Mutating a nanobody against 30S ribosomal protein S16

The target is 30S ribosomal protein S16: MIEITYIDASKNERTVTFESYKDFERSQQACLIGVADYYPVQKLTYKGHNLDYHGTYGDIFFYLMKQDLSQYN

The starting nanobody, numbered sequentially along its chain, is: QLQLVESGGGLVQAGGSMRLSCAASGSISGYAMGWHRQAPGKQRELVAAIYGGRIYYDDSVKGRFTISRDNTKNTVYLQMNSLKVEDTAVYYCARRDGPSLSDTYWGQGTQVTVSS

Computed backbone of the complex, before any changes:
Amino acid sequence: MIEITYIDASKNERTVTFESYKDFERSQQACLIGVADYYPVQKLTYKGHNLDYHGTYGDIFFYLMKQDLSQYN
Amino acid sequence: QLQLVESGGGLVQAGGSMRLSCAASGSISGYAMGWHRQAPGKQRELVAAIYGGRIYYDDSVKGRFTISRDNTKNTVYLQMNSLKVEDTAVYYCARRDGPSLSDTYWGQGTQVTVSS
Repeated sequence: MIEITYIDASKNERTVTFESYKDFERSQQACLIGVADYYPVQKLTYKGHNLDYHGTYGDIFFYLMKQDLSQYN
Repeated sequence: QLQLVESGGGLVQAGGSMRLSCAASGSISGYAMGWHRQAPGKQRELVAAIYGGRIYYDDSVKGRFTISRDNTKNTVYLQMNSLKVEDTAVYYCARRDGPSLSDTYWGQGTQVTVSS
């Protein structure tokens, strides 16, 4: 499970979840999710582990691509 | 087994341009494709990546490098402009298939050498 907490344009904290890496990956292949890429991310978790991510929503996928996420299995 | 073969590397003067190609033996459509580089004594680093309509560039190459792909030819390209000596490295094509680093297919690499 991937959990993403971000700040939207109205300065509201929002959370979205994806059941798997594959589900998140699919959401990034096309513009299927109405979350703007420039929204700052407050929290990023993978399988309940807090990742040390400091960036925008749009950069998450490529941040994860740099990681070996199997370390959290 | 997917095979990735890089080509187009060589020697170029600083300020010059070079285009790398990565031919895949299978489909690249629907996969995250990337270019990594490894300079002597340094760790391999992601330089550019493409997935669907999304593109990533490392800050060190942004504005100078362009990644593109041709899904009908199963080929990924890296156009490198305004080359610097610091861009000297072996460049690797990769396909990332999952959340583990072991889910990555790597090419053999192509040497890029930028002389001053």

All structures and outcomes here are computed, based on the interfaces of predicted complexes, and none is measured.

Trial 1 puts p.Arg96Pro and p.Pro99Ser into the binder's CDR3, and computed binding goes down sharply. In the starting design, Arg96 hydrogen-bonds to the backbone of target Met65 and Gln67, while Pro99 rests against target Tyr21 and Leu69. The variant cannot be placed reliably, so there are no new contacts to compare.

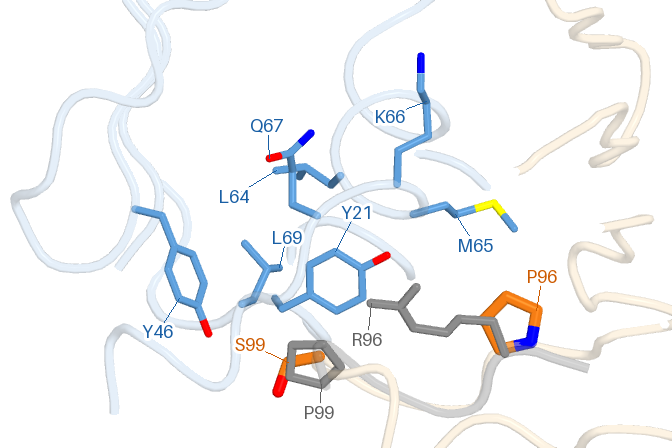
Mutations p.Pro99Ser and p.Arg96Pro near target Tyr21, Met65 and Leu69, with old side chains gray, new ones orange and target residues blue. In every panel, a dashed line is a polar contact in that particular model; the text follows the consensus of the predictions, so the two can differ.

Trial 2 combines p.Arg96Tyr, p.Pro99Leu and p.Leu101Ile and is predicted to weaken binding greatly. All three original CDR3 residues touch the target, with Leu101 lying against target Gln67 and Asp68. No dependable binding arrangement emerges, and the blame cannot be divided.

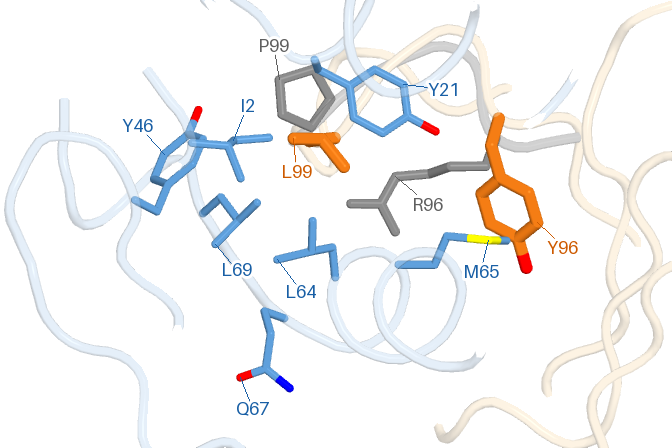
Mutations p.Pro99Leu and p.Arg96Tyr with target Tyr21, Met65 and Leu69.

Trial 3, with p.Tyr51Phe, p.Pro99Phe and p.Leu101Pro, is predicted to diminish binding. Tyr51 in CDR2 sits among target Glu25, Gln28, Gln29, Phe61 and Phe62 and hydrogen-bonds to the Glu25 backbone. Phenylalanine lacks its hydroxyl, but the modelled complex is too uncertain to show whether that matters.

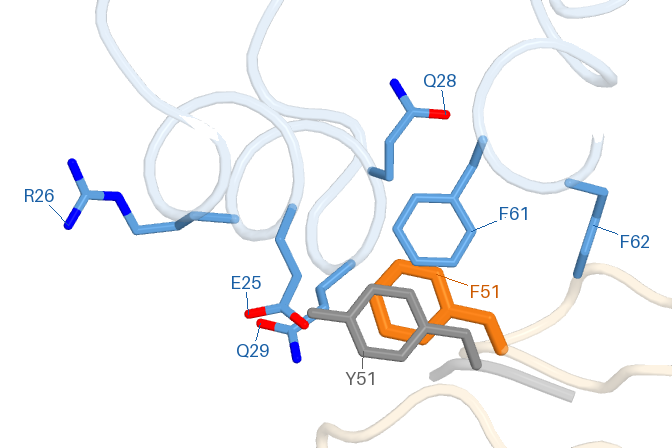
Mutation p.Tyr51Phe among target Glu25, Gln28, Gln29 and Phe61.

In trial 4, p.Tyr51Leu, p.Arg54Gly and p.Arg96Ser send computed binding down. Leu51 keeps the tyrosine's packing partners but not its hydrogen bond. Gly54 in CDR2 gives up a hydrogen bond to target Gln28 and a salt bridge to target Asp37, and Ser96 only grazes the surface. Shortening all three side chains probably removes too much interface.

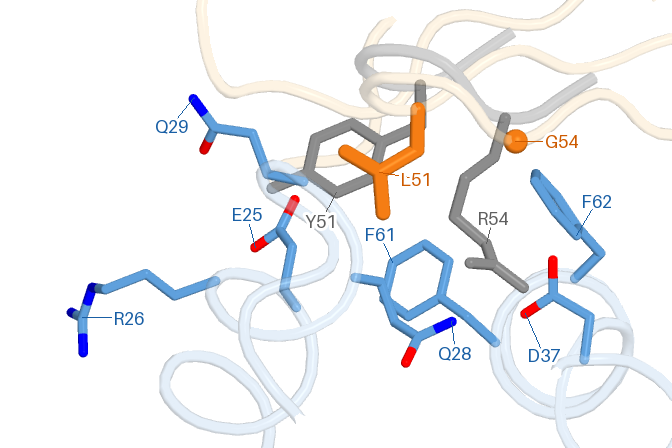
Mutations p.Tyr51Leu and p.Arg54Gly beside target Gln28, Asp37 and Phe62.

Trial 5 makes p.Gly52Ser and p.Tyr56Phe in CDR2 and is predicted to boost binding. Ser52 settles against target Gln29, which glycine hardly reaches. Phe56 loses a hydrogen bond to target Lys66 but still packs against it and target Phe62, suggesting that the ring matters more than the hydroxyl. Either mutation could supply the gain, and both enter the running best.

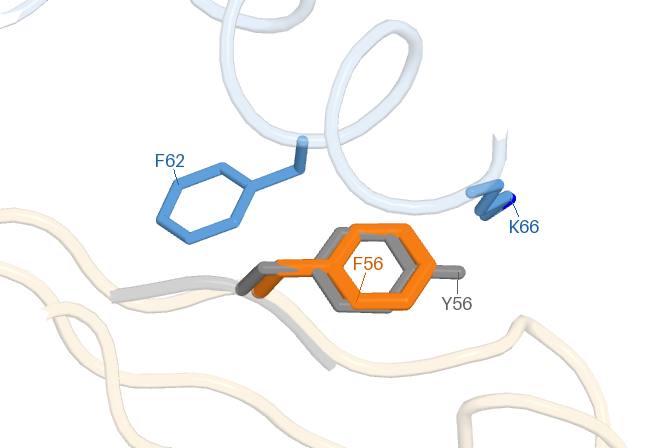
Mutation p.Tyr56Phe with target Phe62 and Lys66.

Trial 6 adds p.Ser52Glu and p.Arg54Gln, leaving computed binding about level. Glu52 still touches target Gln29. Gln54 keeps a hydrogen bond to the backbone of target Gln28 but, being neutral, loses the salt bridge to target Asp37. New packing of binder Phe56 against target Phe61 and Met65 may compensate. Neither mutation is kept.

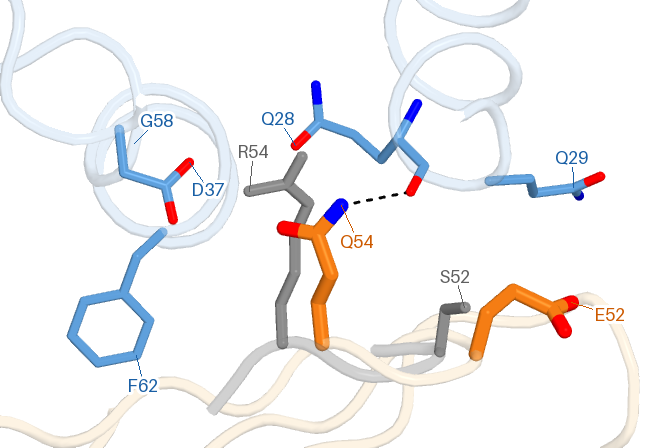
Mutations p.Arg54Gln and p.Ser52Glu near target Gln28, Gln29 and Asp37.

Trial 7 is p.Gly98Trp alone, which is predicted to weaken binding severely. This CDR3 glycine only brushes target Tyr21, and the variant has no trustworthy placement. The loop may need glycine's backbone freedom, or there may be no room for an indole ring.

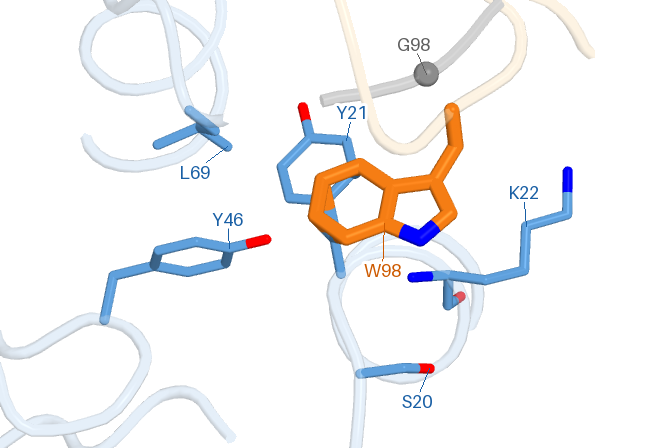
Mutation p.Gly98Trp beside target Ser20, Tyr21 and Lys22.

With p.Phe56Leu and p.Leu101Lys in trial 8, computed binding goes far down. Leu56 retains target Phe62 but loses Lys66, while Lys101 retains target Asp68 but loses Gln67. The lysine forms no salt bridge despite its acidic neighbour. Thinner packing at either site is a plausible cause.

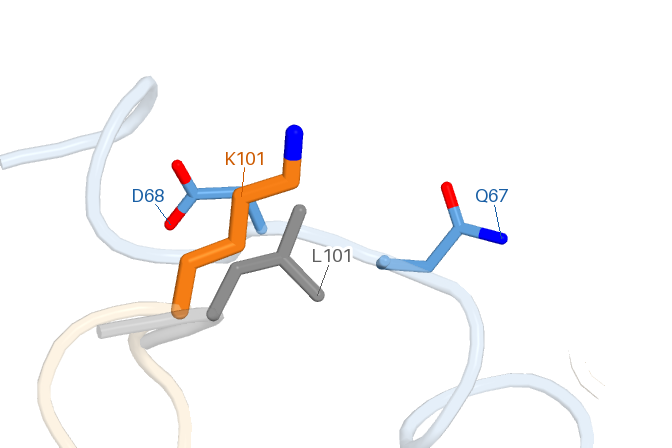
Mutation p.Leu101Lys with target Gln67 and Asp68.

Trial 9 introduces p.Arg96Ile and is predicted to strengthen binding. Isoleucine gives up the hydrogen bonds to the target backbone but stays against target Met65. The binder shifts, bringing its framework Leu46 onto target Phe62, its Arg54 onto target Ala30 and its Phe56 onto target Phe61, while its Ala32 and Tyr51 lose some packing. A compact nonpolar side chain probably suits this greasy patch better than a long charged one. Ile96 joins the running best.

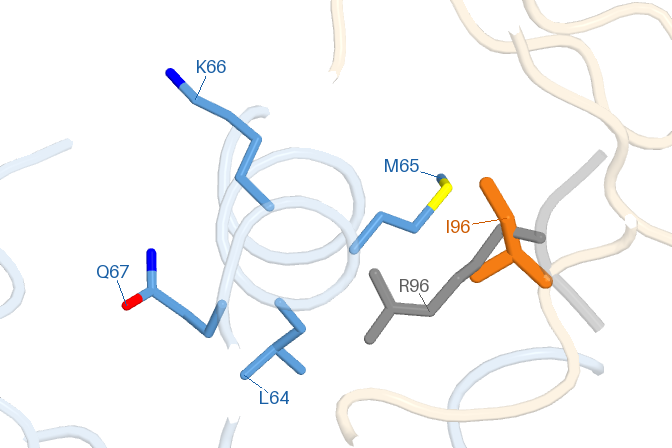
Mutation p.Arg96Ile near target Leu64, Met65 and Gln67.

Trial 10 pairs p.Phe56Tyr with p.Pro99Leu, and computed binding falls steeply. In the running best, Phe56 covers target Phe61, Phe62 and Met65, and Pro99 nestles among target Tyr21, Tyr46, Leu64 and Leu69. Either hydrophobic cluster could be disturbed, but the variant's position is too uncertain to tell.

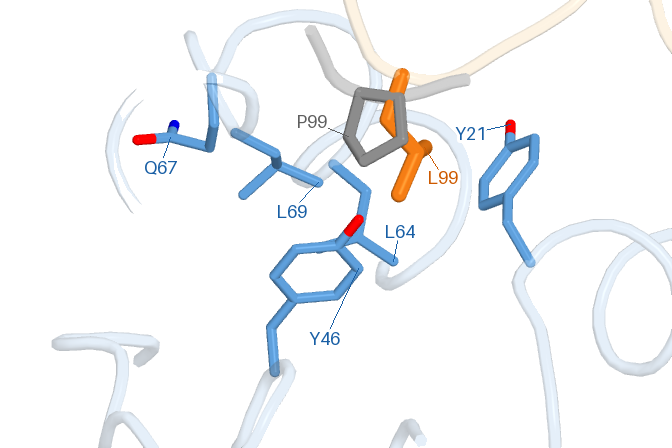
Mutation p.Pro99Leu among target Tyr21, Tyr46, Leu64 and Leu69.

Trial 11 tests p.Pro99Phe by itself and is predicted to diminish binding greatly. The ring reaches further, to target Ile2 and Phe24, but the backbone hydrogen bond between binder residue 99 and target Leu69 disappears. Binder Ala49 and Phe56 also leave target Met65. Despite some gains elsewhere, fitting the ring in this background seems to cost more than it returns.

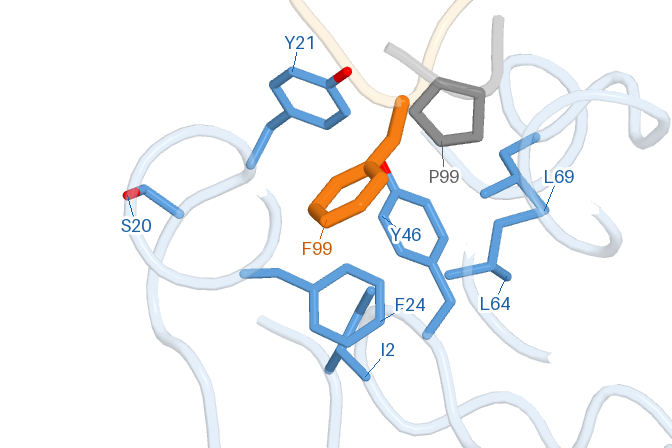
Mutation p.Pro99Phe with target Ile2, Tyr21, Phe24 and Leu69.

In trial 12, p.Arg54Leu, p.Phe56Lys and p.Ser100Ile are predicted to weaken binding. Leu54 touches target Phe61 but loses hydrogen bonds to target Gln28 and Gly58. Lys56 bonds to that Gly58 and forms a salt bridge with target Asp59, while leaving target Phe61 and Met65. In CDR3, Ile100 loses hydrogen bonds to target Ser70 and Asn73. The new contacts apparently fail to repay these losses.

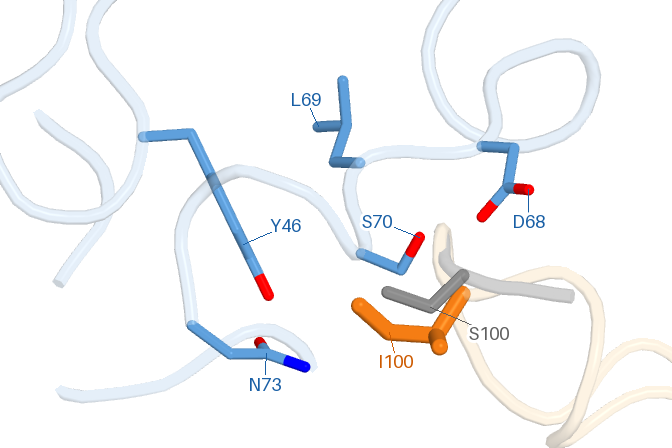
Mutation p.Ser100Ile beside target Leu69, Ser70 and Asn73.

Trial 13 brings p.Gly53Thr, p.Asp97Glu and p.Pro99Phe, and computed binding drops a long way. Before and after, binder position 53 has no stable target contact and position 97 only skims target Tyr21. Phe99 again trades the backbone bond to target Leu69 for wider packing, so it may explain the decline, as in trial 11.

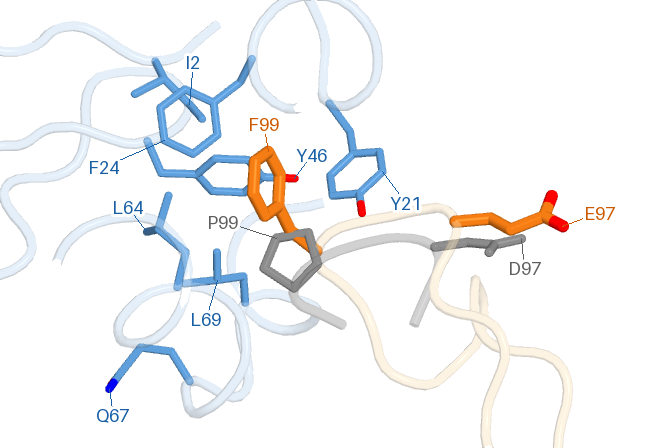
Mutations p.Pro99Phe and p.Asp97Glu near target Tyr21, Phe24 and Leu69.

Trial 14 applies p.Phe56Tyr, p.Ile96Tyr and p.Pro99Phe, and computed binding goes down. Tyr96 packs against target Phe61 and Met65, both of which Tyr56 leaves, and Phe99 moves off target Leu69 toward Met1 and Ile2. The binder shifts, and its Leu46 and Ala49 lose target Met65. The bulkier CDR3 may be prying that side of the interface away.

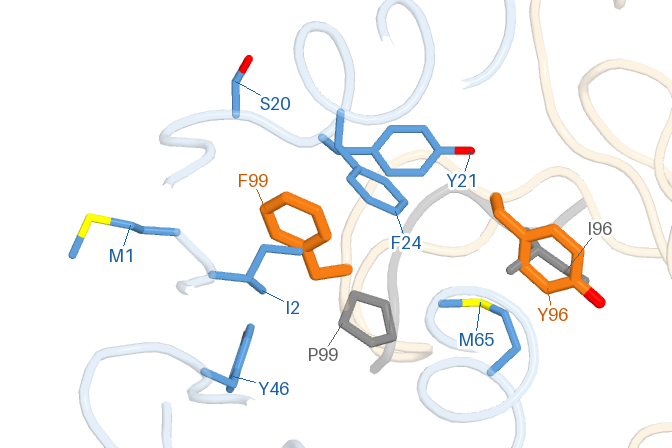
Mutations p.Pro99Phe and p.Ile96Tyr with target Ile2, Tyr21, Phe24 and Met65.

Trial 15, p.Leu101Ile, is predicted to leave binding essentially unchanged. Both isomers lie against target Asp68 and hydrogen-bond to it through their backbone, so branching seems to matter little here. The running best keeps leucine.

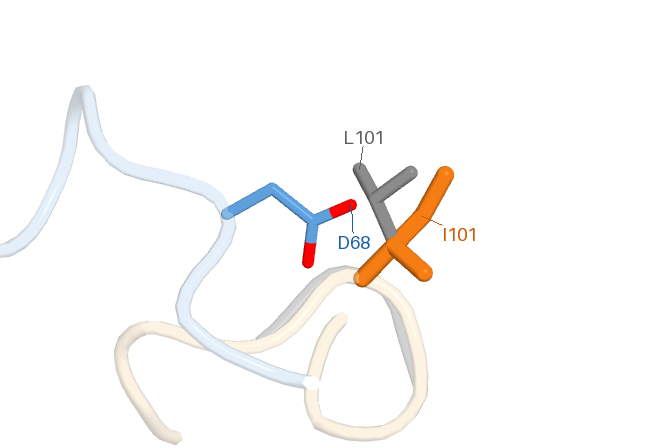
Mutation p.Leu101Ile next to target Asp68.

Together, p.Phe56Met, p.Tyr57Phe and p.Pro99Val in trial 16 are predicted to weaken binding substantially. Met56 keeps the same partners, and binder position 57 stays peripheral. Val99 preserves the backbone bond to target Leu69 but no longer reaches target Tyr46 or Leu64, and binder Arg54 and Ser100 lose hydrogen bonds to the target backbone. A less filled pocket may contribute.

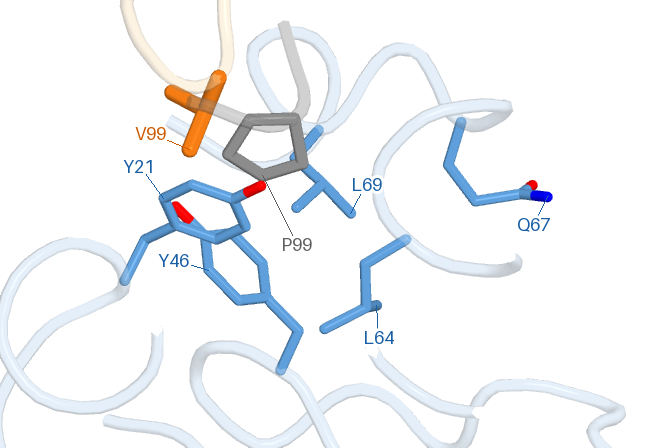
Mutation p.Pro99Val among target Tyr21, Tyr46, Leu64 and Leu69.

Trial 17 makes p.Ser52Leu, p.Tyr57Trp and p.Pro99Tyr, and computed binding goes down heavily. The two CDR2 positions keep their previous contacts. Tyr99 gains hydrogen bonds to target Ser70 and Asn73 but abandons target Tyr46 and Leu64. Its hydroxyl may draw the ring toward polar partners and out of the pocket, though this trial does not isolate it.

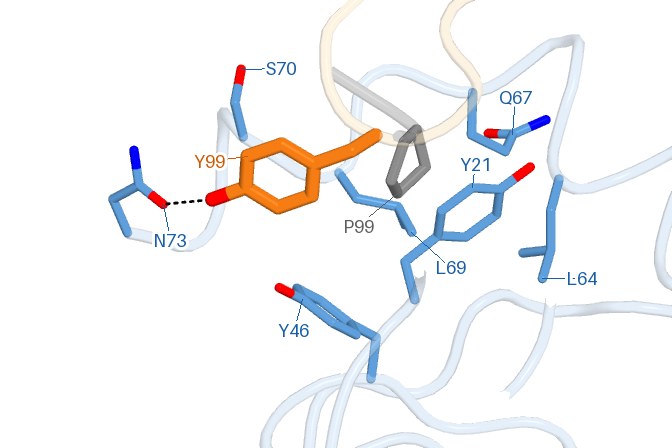
Mutation p.Pro99Tyr with target Tyr21, Leu69, Ser70 and Asn73.

In trial 18, p.Ala49Gly, p.Arg54Gln and p.Asp97Ser are predicted to diminish binding drastically. Ala49 in CDR2 touches target Phe62 and Met65, and glycine removes its methyl group. Gln54 is tolerated in trial 6, which hints at the other mutations or the changed background, but there is no reliable complex to settle it.

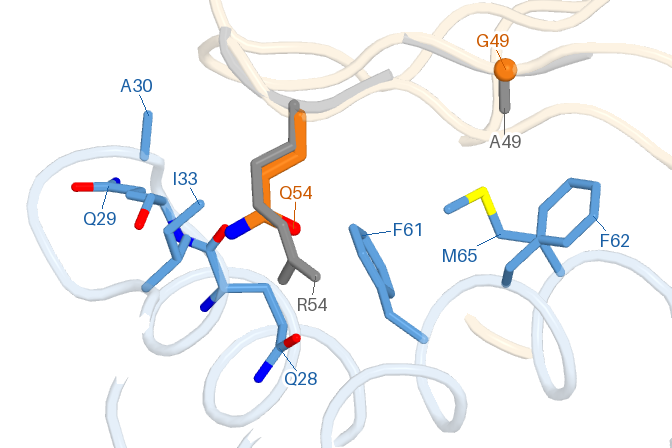
Mutations p.Arg54Gln and p.Ala49Gly, overlaid on the earlier design's pose, with target Gln28, Phe62 and Met65.

Trial 19 combines p.Tyr51Leu, p.Pro99Phe and p.Leu101Pro, and computed binding goes up. Leu51 keeps the tyrosine's packing without its hydrogen bond. Phe99 loses the backbone bond to target Leu69 but contacts target Ile2, Tyr21, Phe24, Tyr46, Met65 and Leu69, while Pro101 largely releases target Asp68. New backbone hydrogen bonds link binder Gly30 to target Gln29 and binder Leu46 to target Lys66. Since Phe99 alone is unfavorable, the smaller Leu51, the stiffer Pro101 or both probably help accommodate it. Trial 3 has the same CDR3 pair alongside Phe51 in the starting background and loses, so context matters. All three mutations are kept.

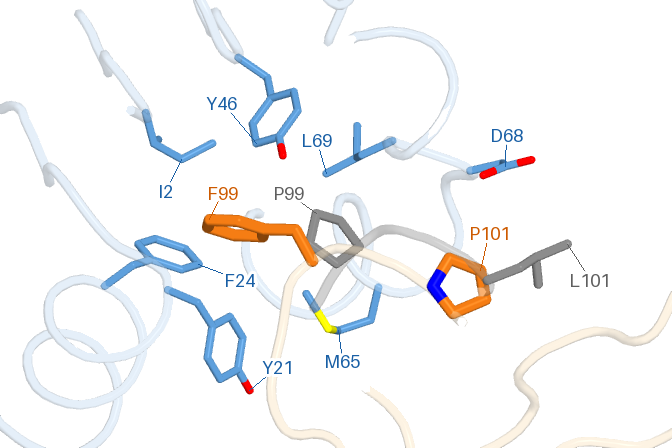
Mutations p.Pro99Phe and p.Leu101Pro near target Tyr21, Phe24, Met65 and Asp68.

The overall best design comes from trial 19, carries p.Tyr51Leu, p.Gly52Ser, p.Tyr56Phe, p.Arg96Ile, p.Pro99Phe and p.Leu101Pro, and has a confidently modelled interface. It is predicted to bind far better than the start: QLQLVESGGGLVQAGGSMRLSCAASGSISGYAMGWHRQAPGKQRELVAAILSGRIFYDDSVKGRFTISRDNTKNTVYLQMNSLKVEDTAVYYCARIDGFSPSDTYWGQGTQVTVSS

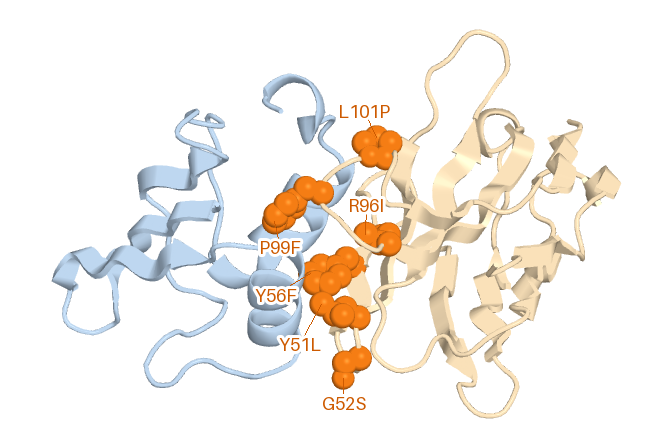
The final complex, with the target pale blue, the binder pale orange and side chains that differ from the start as orange spheres.

For this target, the predictions favor nonpolar cover over its helical Phe61, Phe62 and Met65. The binder supplies that with Ala32, Leu46, Ala49, Phe56 and Ile96, and isoleucine in place of arginine at 96 is the only gain traced to a single mutation. Nearby, binder Leu51 and Ser52 pack against target Gln29. Polar partners complete the surface, with binder Arg54 meeting target Gln28 and Asp37 and binder Asp58 meeting target Lys66, although the charge at 54 is not always needed.

For the target pocket around Tyr21, Tyr46 and Leu69, the predictions favor proline at binder position 99, or phenylalanine when Leu51 and Pro101 accompany it. They disfavor introducing that ring alone, replacing binder Gly98 with tryptophan, and combinations that strip the hydrogen bonds from position 54 or the aromatic ring from position 56.